Editing a nanobody against the ribonuclease VapC

The starting design is a nanobody (VHH) set against a largely helical face of the ribonuclease VapC from Planctomycetota. Structures and outcomes here are all computed, not measured, with each edit's effect inferred from a prediction of the interface. Numbering runs sequentially along each chain.

Target: MAIVIDASATLSWLFGEDDPGEWIENHLQAGRLIAPSLWQLEVAHAVLKKERQRHLTRQQADSFLGLLDALPIEIVPPPLRTLQQIAVVARPHQLSAYDATYLDLVIRRQAELLTLDQNLRDAARRLGIPLIEKST

Starting design: QVQLVESGGGLVQPGGRLRLSCAASGFKFSVIVMQWYRQSPGTERELVAAIIGDLGATDYGDSVKGRFTISRDNAKTTVYLEMNSLKPEDTATYYCSAYQRGRFYWGRGTQVTVSS

Predicted structure:
């Protein structure tokens, strides 16, 4: 069964600001991880933001981008002409279009969801979608 | 308390091989990103190789692709750099780096000299 990972989980694992994310790494090794192409933009944005804030040098940011590109995550492109489907997913759960893109992928692939975003977690629970939980 | 200790440097002939080690200790949490950098006198530090987690997801500087291999021993929190087909241009001080919780840590470096 595939696991959809979002940027929140990825960035927590990489940067470890609140939790070093050691438990997330096990799913990177074991699961068949997928993400929408939006994930690439979100993680790149976060790395470049840390560079602009001078928390990373240019070389360090380039290295992190290279490592993120090398992660074993299948990037799933959006279906053509599906803007209305994103709205169908978003409206009942009061999600942003960005969050709805992740949830739409979960539904289409009958996947589990790995996210730290509370809005996505709440929507997944309402839909009976399996959430990946922190393990000890 | 936090320490990164490089070893394995030395003098080698062109075309030779070396294996560098970096032992990490004193970290409170797991070290997710470990890297090798190098620096020759009069130049800026250059990324050589990076590894994230124990998945083997890696990235390399263009000048070392295909010749160098980074790897990690999860049990020891030790990272290695296998250097093959060494060239005089690889002569530098090699530094290990670890990233944790917004902070980079550096070792003191180990010298690699490639010369006849």
């Amino acid at each position: 069964m595939a696991i959809v990972i979002d940027a929140s989980a990825t960035l927590s694992w990489l940067f470890g600001e609140d939790d070093p994310g050691e438990w997330i790494e096990n799913h990177l090794q074991a699961g068949r991880l997928i993400a929408p192409s939006l994930w690439q933009l979100e993680v790149a944005h976060a790395v470049l933001k840390k560079e602009r804030q001078r928390h990373l040098t240019r070389q360090q940011a380039d290295s992190f981008l290279g490592l993120l590109d090398a992660l074993p995550i299948e990037i799933v492109p959006p279906p053509l002409r599906t803007l209305q489907q994103i709205a169908v997913v978003a409206r009942p759960h009061q999600l942003s279009a960005y969050d709805a893109t992740y949830l739409d992928l979960v539904i289409r692939r009958q996947a589990e969801l790995l996210t730290l975003d509370q809005n996505l977690r709440d929507a997944a629970r309402r839909l009976g979608i399996p959430l990946i939980e922190k393990s000890t | 308390q936090v320490q990164l200790v490089e070893s394995g440097g030395g003098l080698v002939q062109p075309g030779g091989r070396l294996r560098l080690s970096c032992a990490a200790s004193g970290f409170k949490f797991s070290v997710i990103v470990m890297q090798w950098y190098r620096q020759s006198p009069g130049t800026e530090r250059e990324l050589v190789a990076a590894i994230i987690g124990d998945l083997g997801a890696t990235d390399y500087g263009d000048s070392v692709k295909g010749r160098f291999t980074i790897s990690r021993d999860n049990a020891k929190t030790t990272v290695y750099l296998e250097m093959n087909s060494l060239k005089p241009e690889d002569t530098a001080t090699y530094y290990c780096s670890a990233y944790q919780r917004g902070r980079f840590y550096w070792g003191r470096g180990t010298q690699v000299t490639v010369s006849s």

The binder's CDR1 lies over the target's W13, P20, E22, F64 and L67. CDR2 meets W13, the stretch from E25 to Q29 and the stretch from G66 to P72. CDR3 covers F15, L56, Q60 and F64, while the framework reaches Q59 and S63. Every edit is made to the binder's working design, meaning the best one so far.

1. The binder's Q35 hydrogen-bonds to the target's S63, and its R101, in CDR3, grazes the target's F15, G16 and E17. Do Q35K and R101T improve recognition of the target? No, predicted recognition is far worse, and no reliable pose emerges. Lysine may put a charge where a neutral hydrogen-bonding group fits better, but the two edits cannot be judged apart.

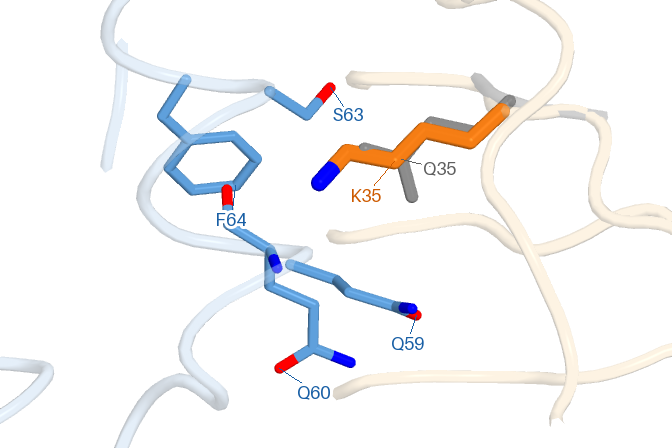
Q35K laid onto the earlier design's pose near target Q59, Q60, S63 and F64, with the old side chain gray, the new one orange and target residues blue. Here and below, any dashes link polar atoms that lie close in one sampled model; the discussion ignores those that don't recur across predictions.

2. The binder's A50, in CDR2, rests against the target's L67, and its R101 skims the target's F15 to E17. Would A50K with R101Y hurt how the binder sticks? Yes, the pair is predicted to hurt badly, leaving the pose uncertain. A long, charged lysine plausibly fits poorly where a methyl group met leucine, though the tyrosine may contribute.

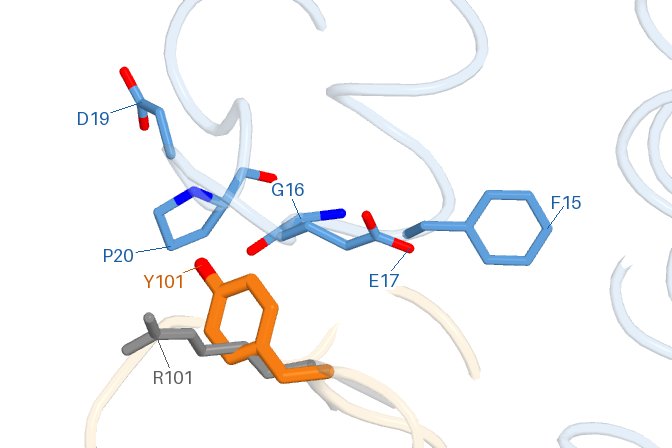
R101Y laid onto the earlier design's pose near target F15, G16, E17, D19 and P20.

3. The binder's I32, in CDR1, touches the target's W13, and its A57, in CDR2, touches the target's A70 and L71. Should I32P and A57I be kept or tossed? Keep them; predicted binding improves, and both enter the working design. Proline retains the W13 contact, while isoleucine adds the target's L67, probably covering this hydrophobic patch more fully. The binder's S30 loses its hydrogen bonds to the target's E22, and its Y37 gains one to the target's Q60.

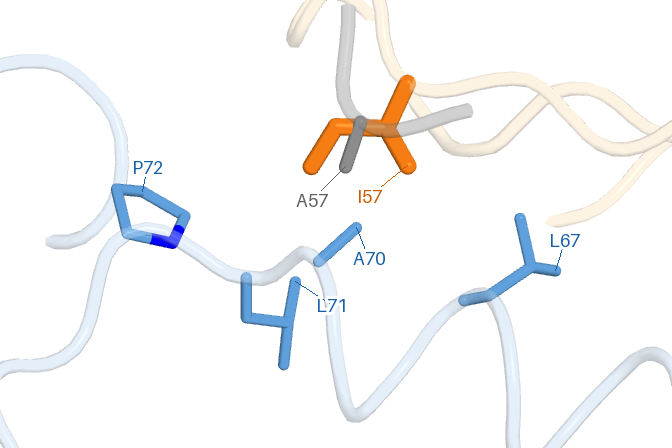
A57I beside target L67, A70, L71 and P72.

4. The binder's F29, in CDR1, now leans on the target's D19. Its R101 lies against the target's E17 and forms a backbone hydrogen bond with F15. Would a variant with F29G and R101L be preferred? No, the working design is predicted to bind better. Glycine makes no lasting contact, while leucine keeps arginine's partners and adds a backbone bond to the target's G16. Losing a ring, or a positive charge beside an acid, could explain the drop.

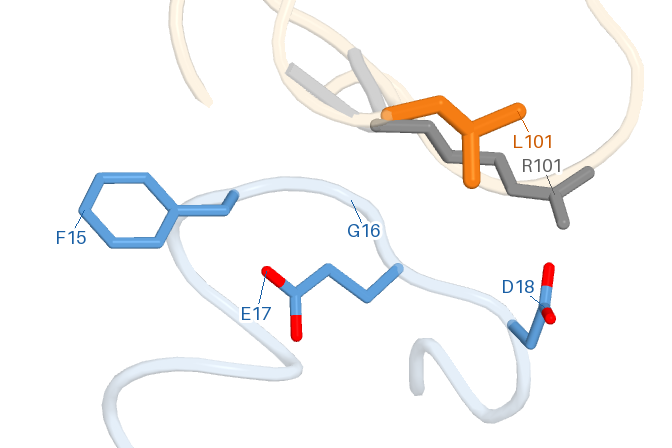
R101L beside target F15, G16, E17 and D18.

5. The binder's F29 still meets the target's D19, and its G53, in CDR2, just brushes the target's E25. Is it true that F29G with G53K would impair recognition? Not true; predicted recognition improves, and both edits are carried forward. Neither new residue holds a steady contact, although the binder's S30 gains a hydrogen bond to E25. Lysine may complement this acidic region from a distance, but the contacts do not settle the cause.

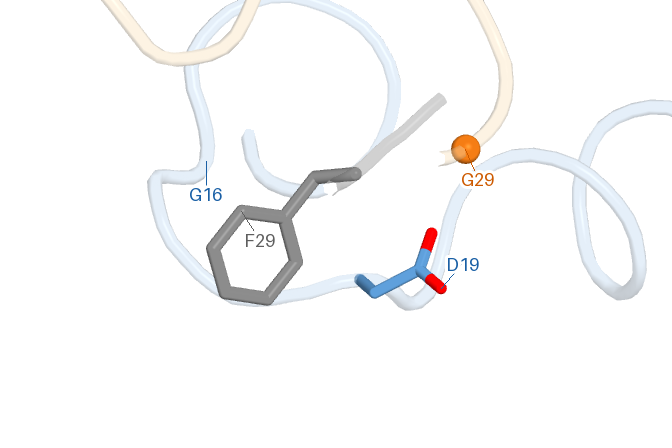
F29G near target G16 and D19.

6. The binder's S30 sits against the target's E22 and hydrogen-bonds to E25, while its G102, in CDR3, grazes the target's F15. Do S30E and G102Q confer better recognition? No, predicted recognition falls sharply. Glutamate brings a negative charge close to E22, and glutamine hydrogen-bonds to the target's E17. Repulsion is a likely cause, though the larger residue at 102 may also cost something.

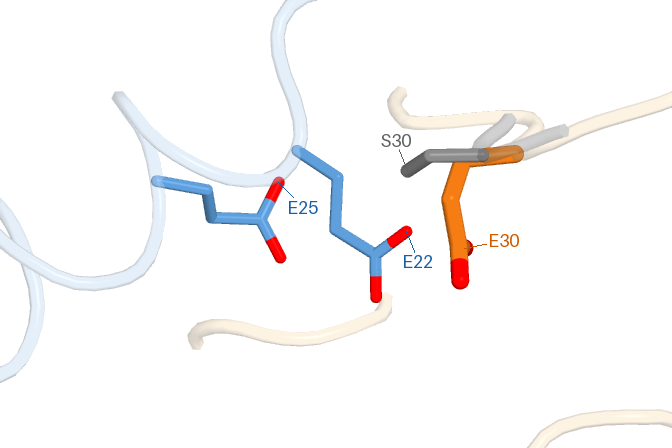
S30E beside target E22 and E25.

7. The binder's D54, in CDR2, presses its negative charge close to the target's E25 and has a backbone hydrogen bond with the target's Q29. Would D54S hurt binding? No, it is predicted to help, and it joins the working design. Serine hydrogen-bonds to E25, keeps the Q29 bond and settles against both. This lone edit probably succeeds by replacing repulsion between acids with a hydroxyl that can donate to the carboxylate.

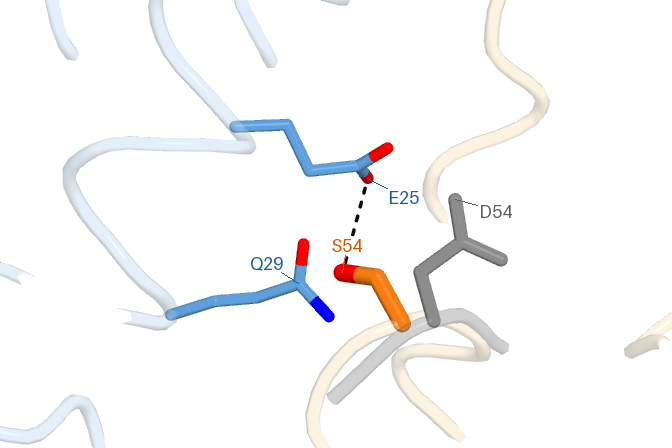
D54S beside target E25 and Q29.

8. The binder's V33, in CDR1, contacts the target's F64 and L67, and its R101 contacts the target's E17. Are V33I and R101L worth keeping? Predicted binding is about the same either way, so the working design stands. Isoleucine also reaches the target's L14, but the binder's P32 loses that contact, perhaps an even trade. Leucine lies along the target's E17, D19 and P20, suggesting that arginine's charge is dispensable here.

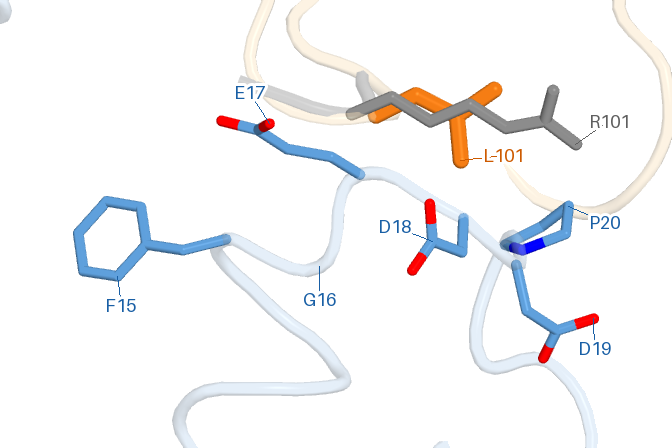
R101L beside the target stretch from F15 to P20.

9. The binder's D59, in CDR2, rests on the target's L67. Would the D59P variant engage the target better? No, the working design is predicted to bind far better, and the variant has no dependable pose. Proline restricts the backbone and lacks an amide hydrogen, so it may distort the strand that presents CDR2.

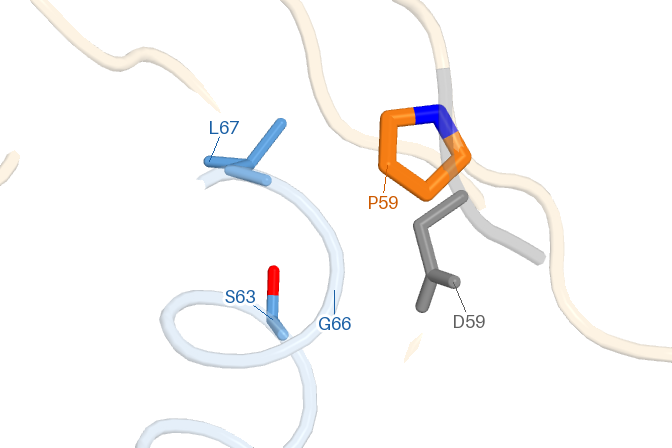
D59P near target S63, G66 and L67.

10. The binder's G29 only skims the target's E22, whereas its Y99, in CDR3, nestles against the target's F15 and F64. Is it true that G29D with Y99Q would impair recognition? True, the predicted loss is large. Aspartate finds no stable partner, and glutamine still touches both phenylalanines. A polar amide probably serves those rings less well than an aromatic side chain, and another acid near E22 may add to the harm.

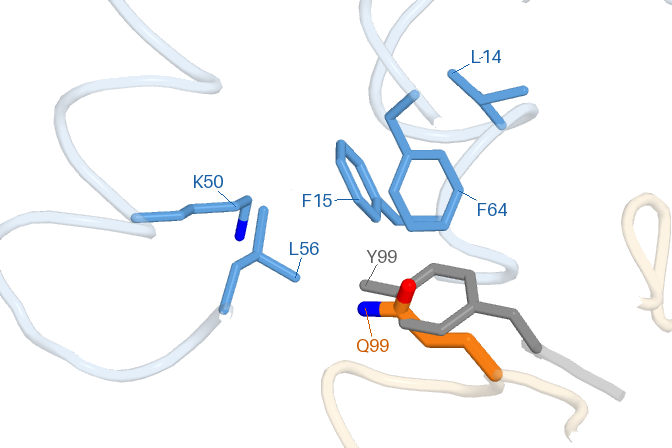
Y99Q among target L14, F15, K50, L56 and F64.

11. The binder's L55, in CDR2, lies against the target's L28 and Q29, and its F104, in CDR3, covers the target's L56, Q60 and F64. Do L55I and F104K improve recognition? No, it is predicted to worsen. Isoleucine keeps both of leucine's partners. Lysine hydrogen-bonds to Q60 but leaves L56 and F64, so lost hydrophobic cover is the likelier explanation, though it is not isolated.

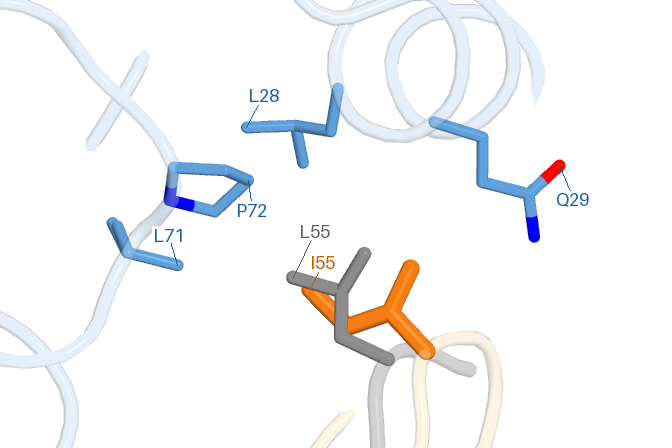
L55I beside target L28, Q29, L71 and P72.

12. The binder's V33 touches the target's F64 and L67, and its Y99 touches the target's F15 and F64. Would V33I with Y99F weaken the binder's grip? No, the prediction shows no real effect, and neither is adopted. Both new residues keep those partners and add the target's L14, while the binder's I57 slips off L67. The patch seems to accept similar hydrophobic side chains without rewarding them.

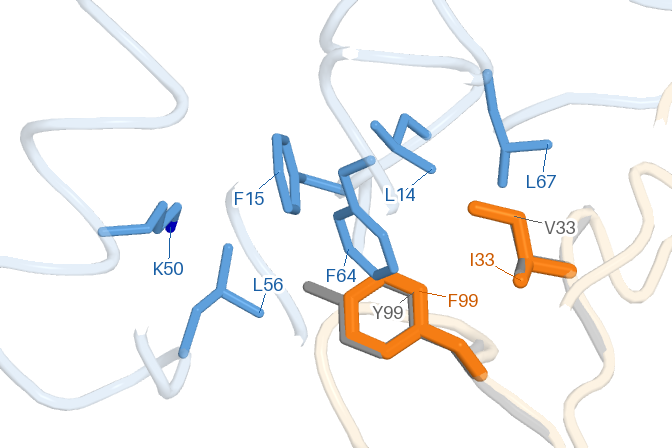
Y99F and V33I among target L14, F15, L56, F64 and L67.

13. The binder's S30 touches the target's E22 and hydrogen-bonds to E25, and its G102 brushes the target's F15 and G16. Should S30A and G102A be kept or tossed? Either would do, as predicted binding hardly moves; the working design stays. A30 retains the E22 contact without the hydrogen bond, and A102 meets the target's E17. The bond from serine therefore appears inessential.

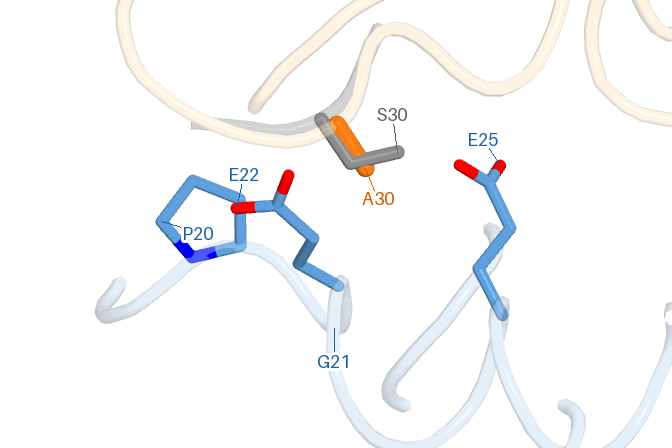
S30A near target P20, G21, E22 and E25.

14. The binder's S30 faces the target's E22 and E25, and its D59 touches the target's L67. Would a variant with S30R and D59F be preferred? No, neither design is predicted to bind better, so nothing changes. Arginine hydrogen-bonds to the backbone of the target's W13 and E17, and phenylalanine spreads over the target's D62, S63 and L67. Losses elsewhere, including the binder's P32 against W13, may offset these gains.

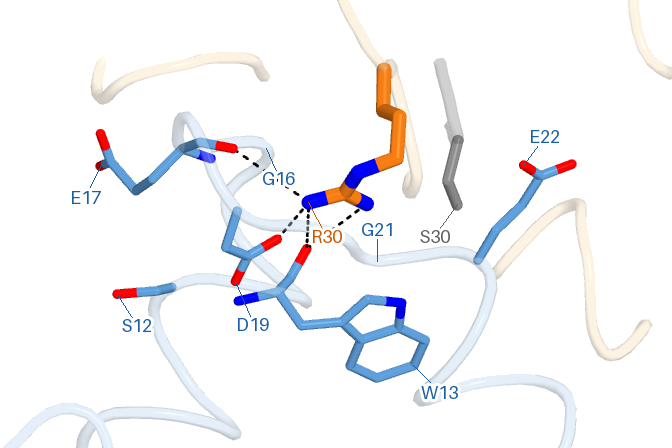
S30R near target W13, E17, G21 and E22.

15. The binder's L55 rests on the target's L28 and Q29, and its G102 grazes the target's F15 and G16. Is it true that L55E with G102N would impair recognition? True, predicted recognition declines. Glutamate holds no steady contact, and the binder's S54 loses its bond to the target's E25. Asparagine hydrogen-bonds to the target's E17 and K50, and the binder's K53 forms a salt bridge with E25, but these apparently fail to compensate.

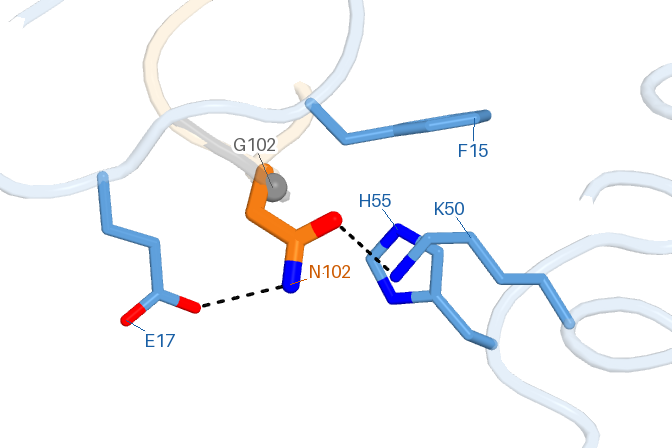
G102N near target F15, E17, K50 and H55.

16. The binder's I57 spans the target's L67, A70 and L71. Does I57A, a return to the starting residue, improve recognition? No, predicted recognition worsens. Alanine keeps A70 and L71 but cannot reach L67. Because this edit stands alone, it supports a real contribution from isoleucine's bulk in variant 3.

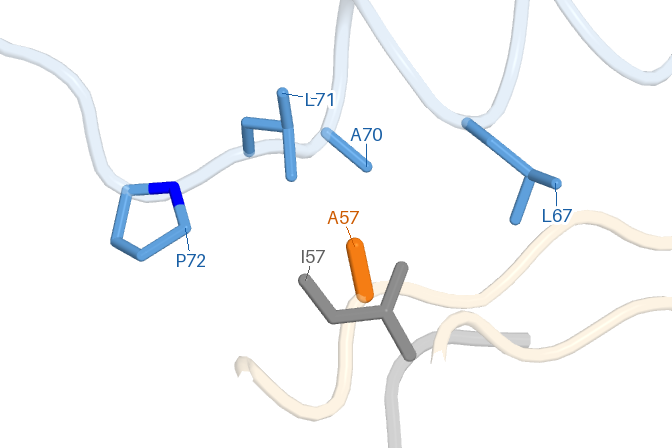
I57A beside target L67, A70, L71 and P72.

17. The binder's I57 covers the target's L67, A70 and L71, and its F104 covers the target's L56, Q60 and F64. Would I57V with F104M hurt binding? Yes, they are predicted to hurt. Valine touches only A70, and methionine only Q60. Both remain hydrophobic, so size and shape probably matter too, although the loss cannot be divided between them.

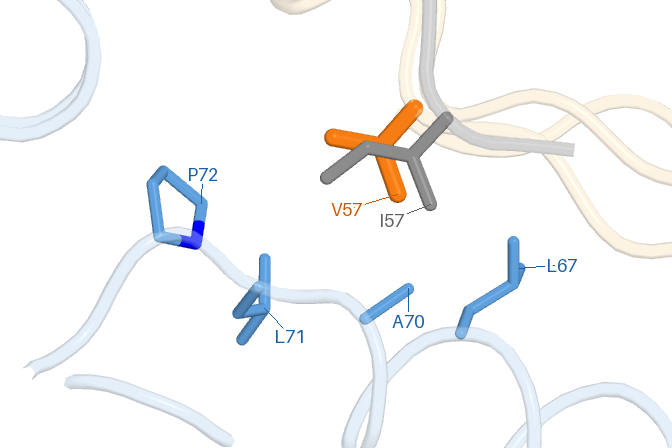
I57V beside target L67, A70, L71 and P72.

18. The binder's Y99 lies against the target's F15 and F64. Is Y99F on its own one to keep or toss? Either, since predicted binding is essentially unaffected; tyrosine stays. Phenylalanine preserves both contacts and adds the target's L14. The hydroxyl seems unnecessary, which fits the ring doing the work.

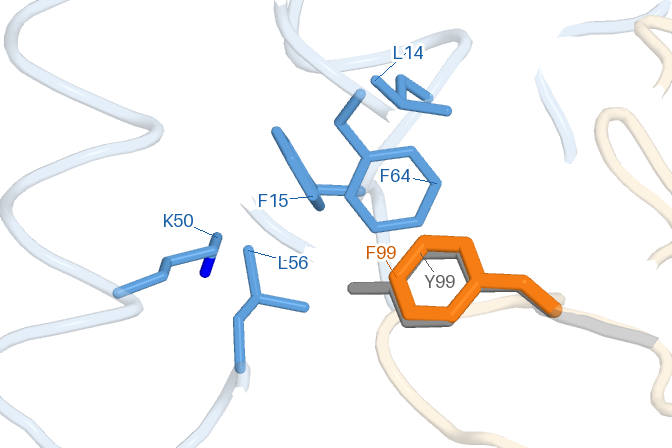
Y99F among target L14, F15, K50, L56 and F64.

The best design overall is variant 7, which carries F29G, I32P, G53K, D54S and A57I. It is predicted to bind far better than the start, with a confidently modelled interface.

Final design: QVQLVESGGGLVQPGGRLRLSCAASGFKGSVPVMQWYRQSPGTERELVAAIIKSLGITDYGDSVKGRFTISRDNAKTTVYLEMNSLKPEDTATYYCSAYQRGRFYWGRGTQVTVSS

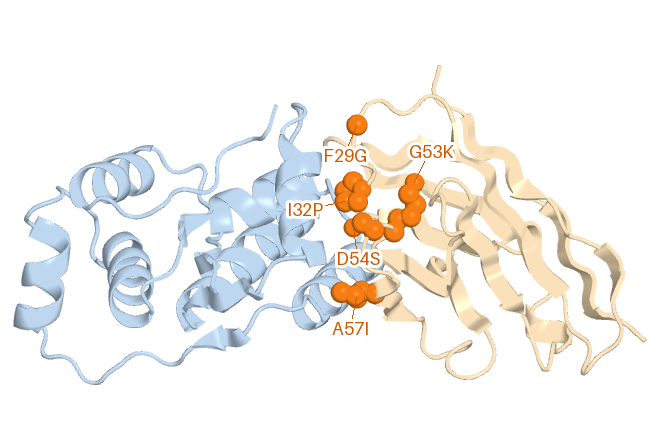
The whole final complex, with the target pale blue, the binder pale orange and side chains that differ from the start as orange spheres.

Against this target, the predictions favor broad hydrophobic cover with few acids beside it. The binder's P32, V33 and I52 meet the target's W13, L14, F64 and L67, and isoleucine serves as well as valine at 33. Binder position 57 favors a side chain as large as isoleucine, spanning the target's L67, A70 and L71. Aromatic rings appear to suit binder positions 99 and 104, flanking the target's F64, and leucine suits position 55 against the target's L28, though the losses at these sites all come from paired edits.

Beside the target's E25, the predictions favor serine over aspartate at binder position 54. The framework's Y37, R45 and L47 supply hydrogen bonds to the target's Q59 and Q60, while binder positions 30 and 101 tolerate some variety. The clearest things to avoid are proline at 59, alanine at 57 and an acid at 54. With less certainty, the predictions also disfavor acids at 29, 30 and 55, lysine at 35 or 50, and amide side chains at 102. Extra contacts alone do not ensure better predicted binding.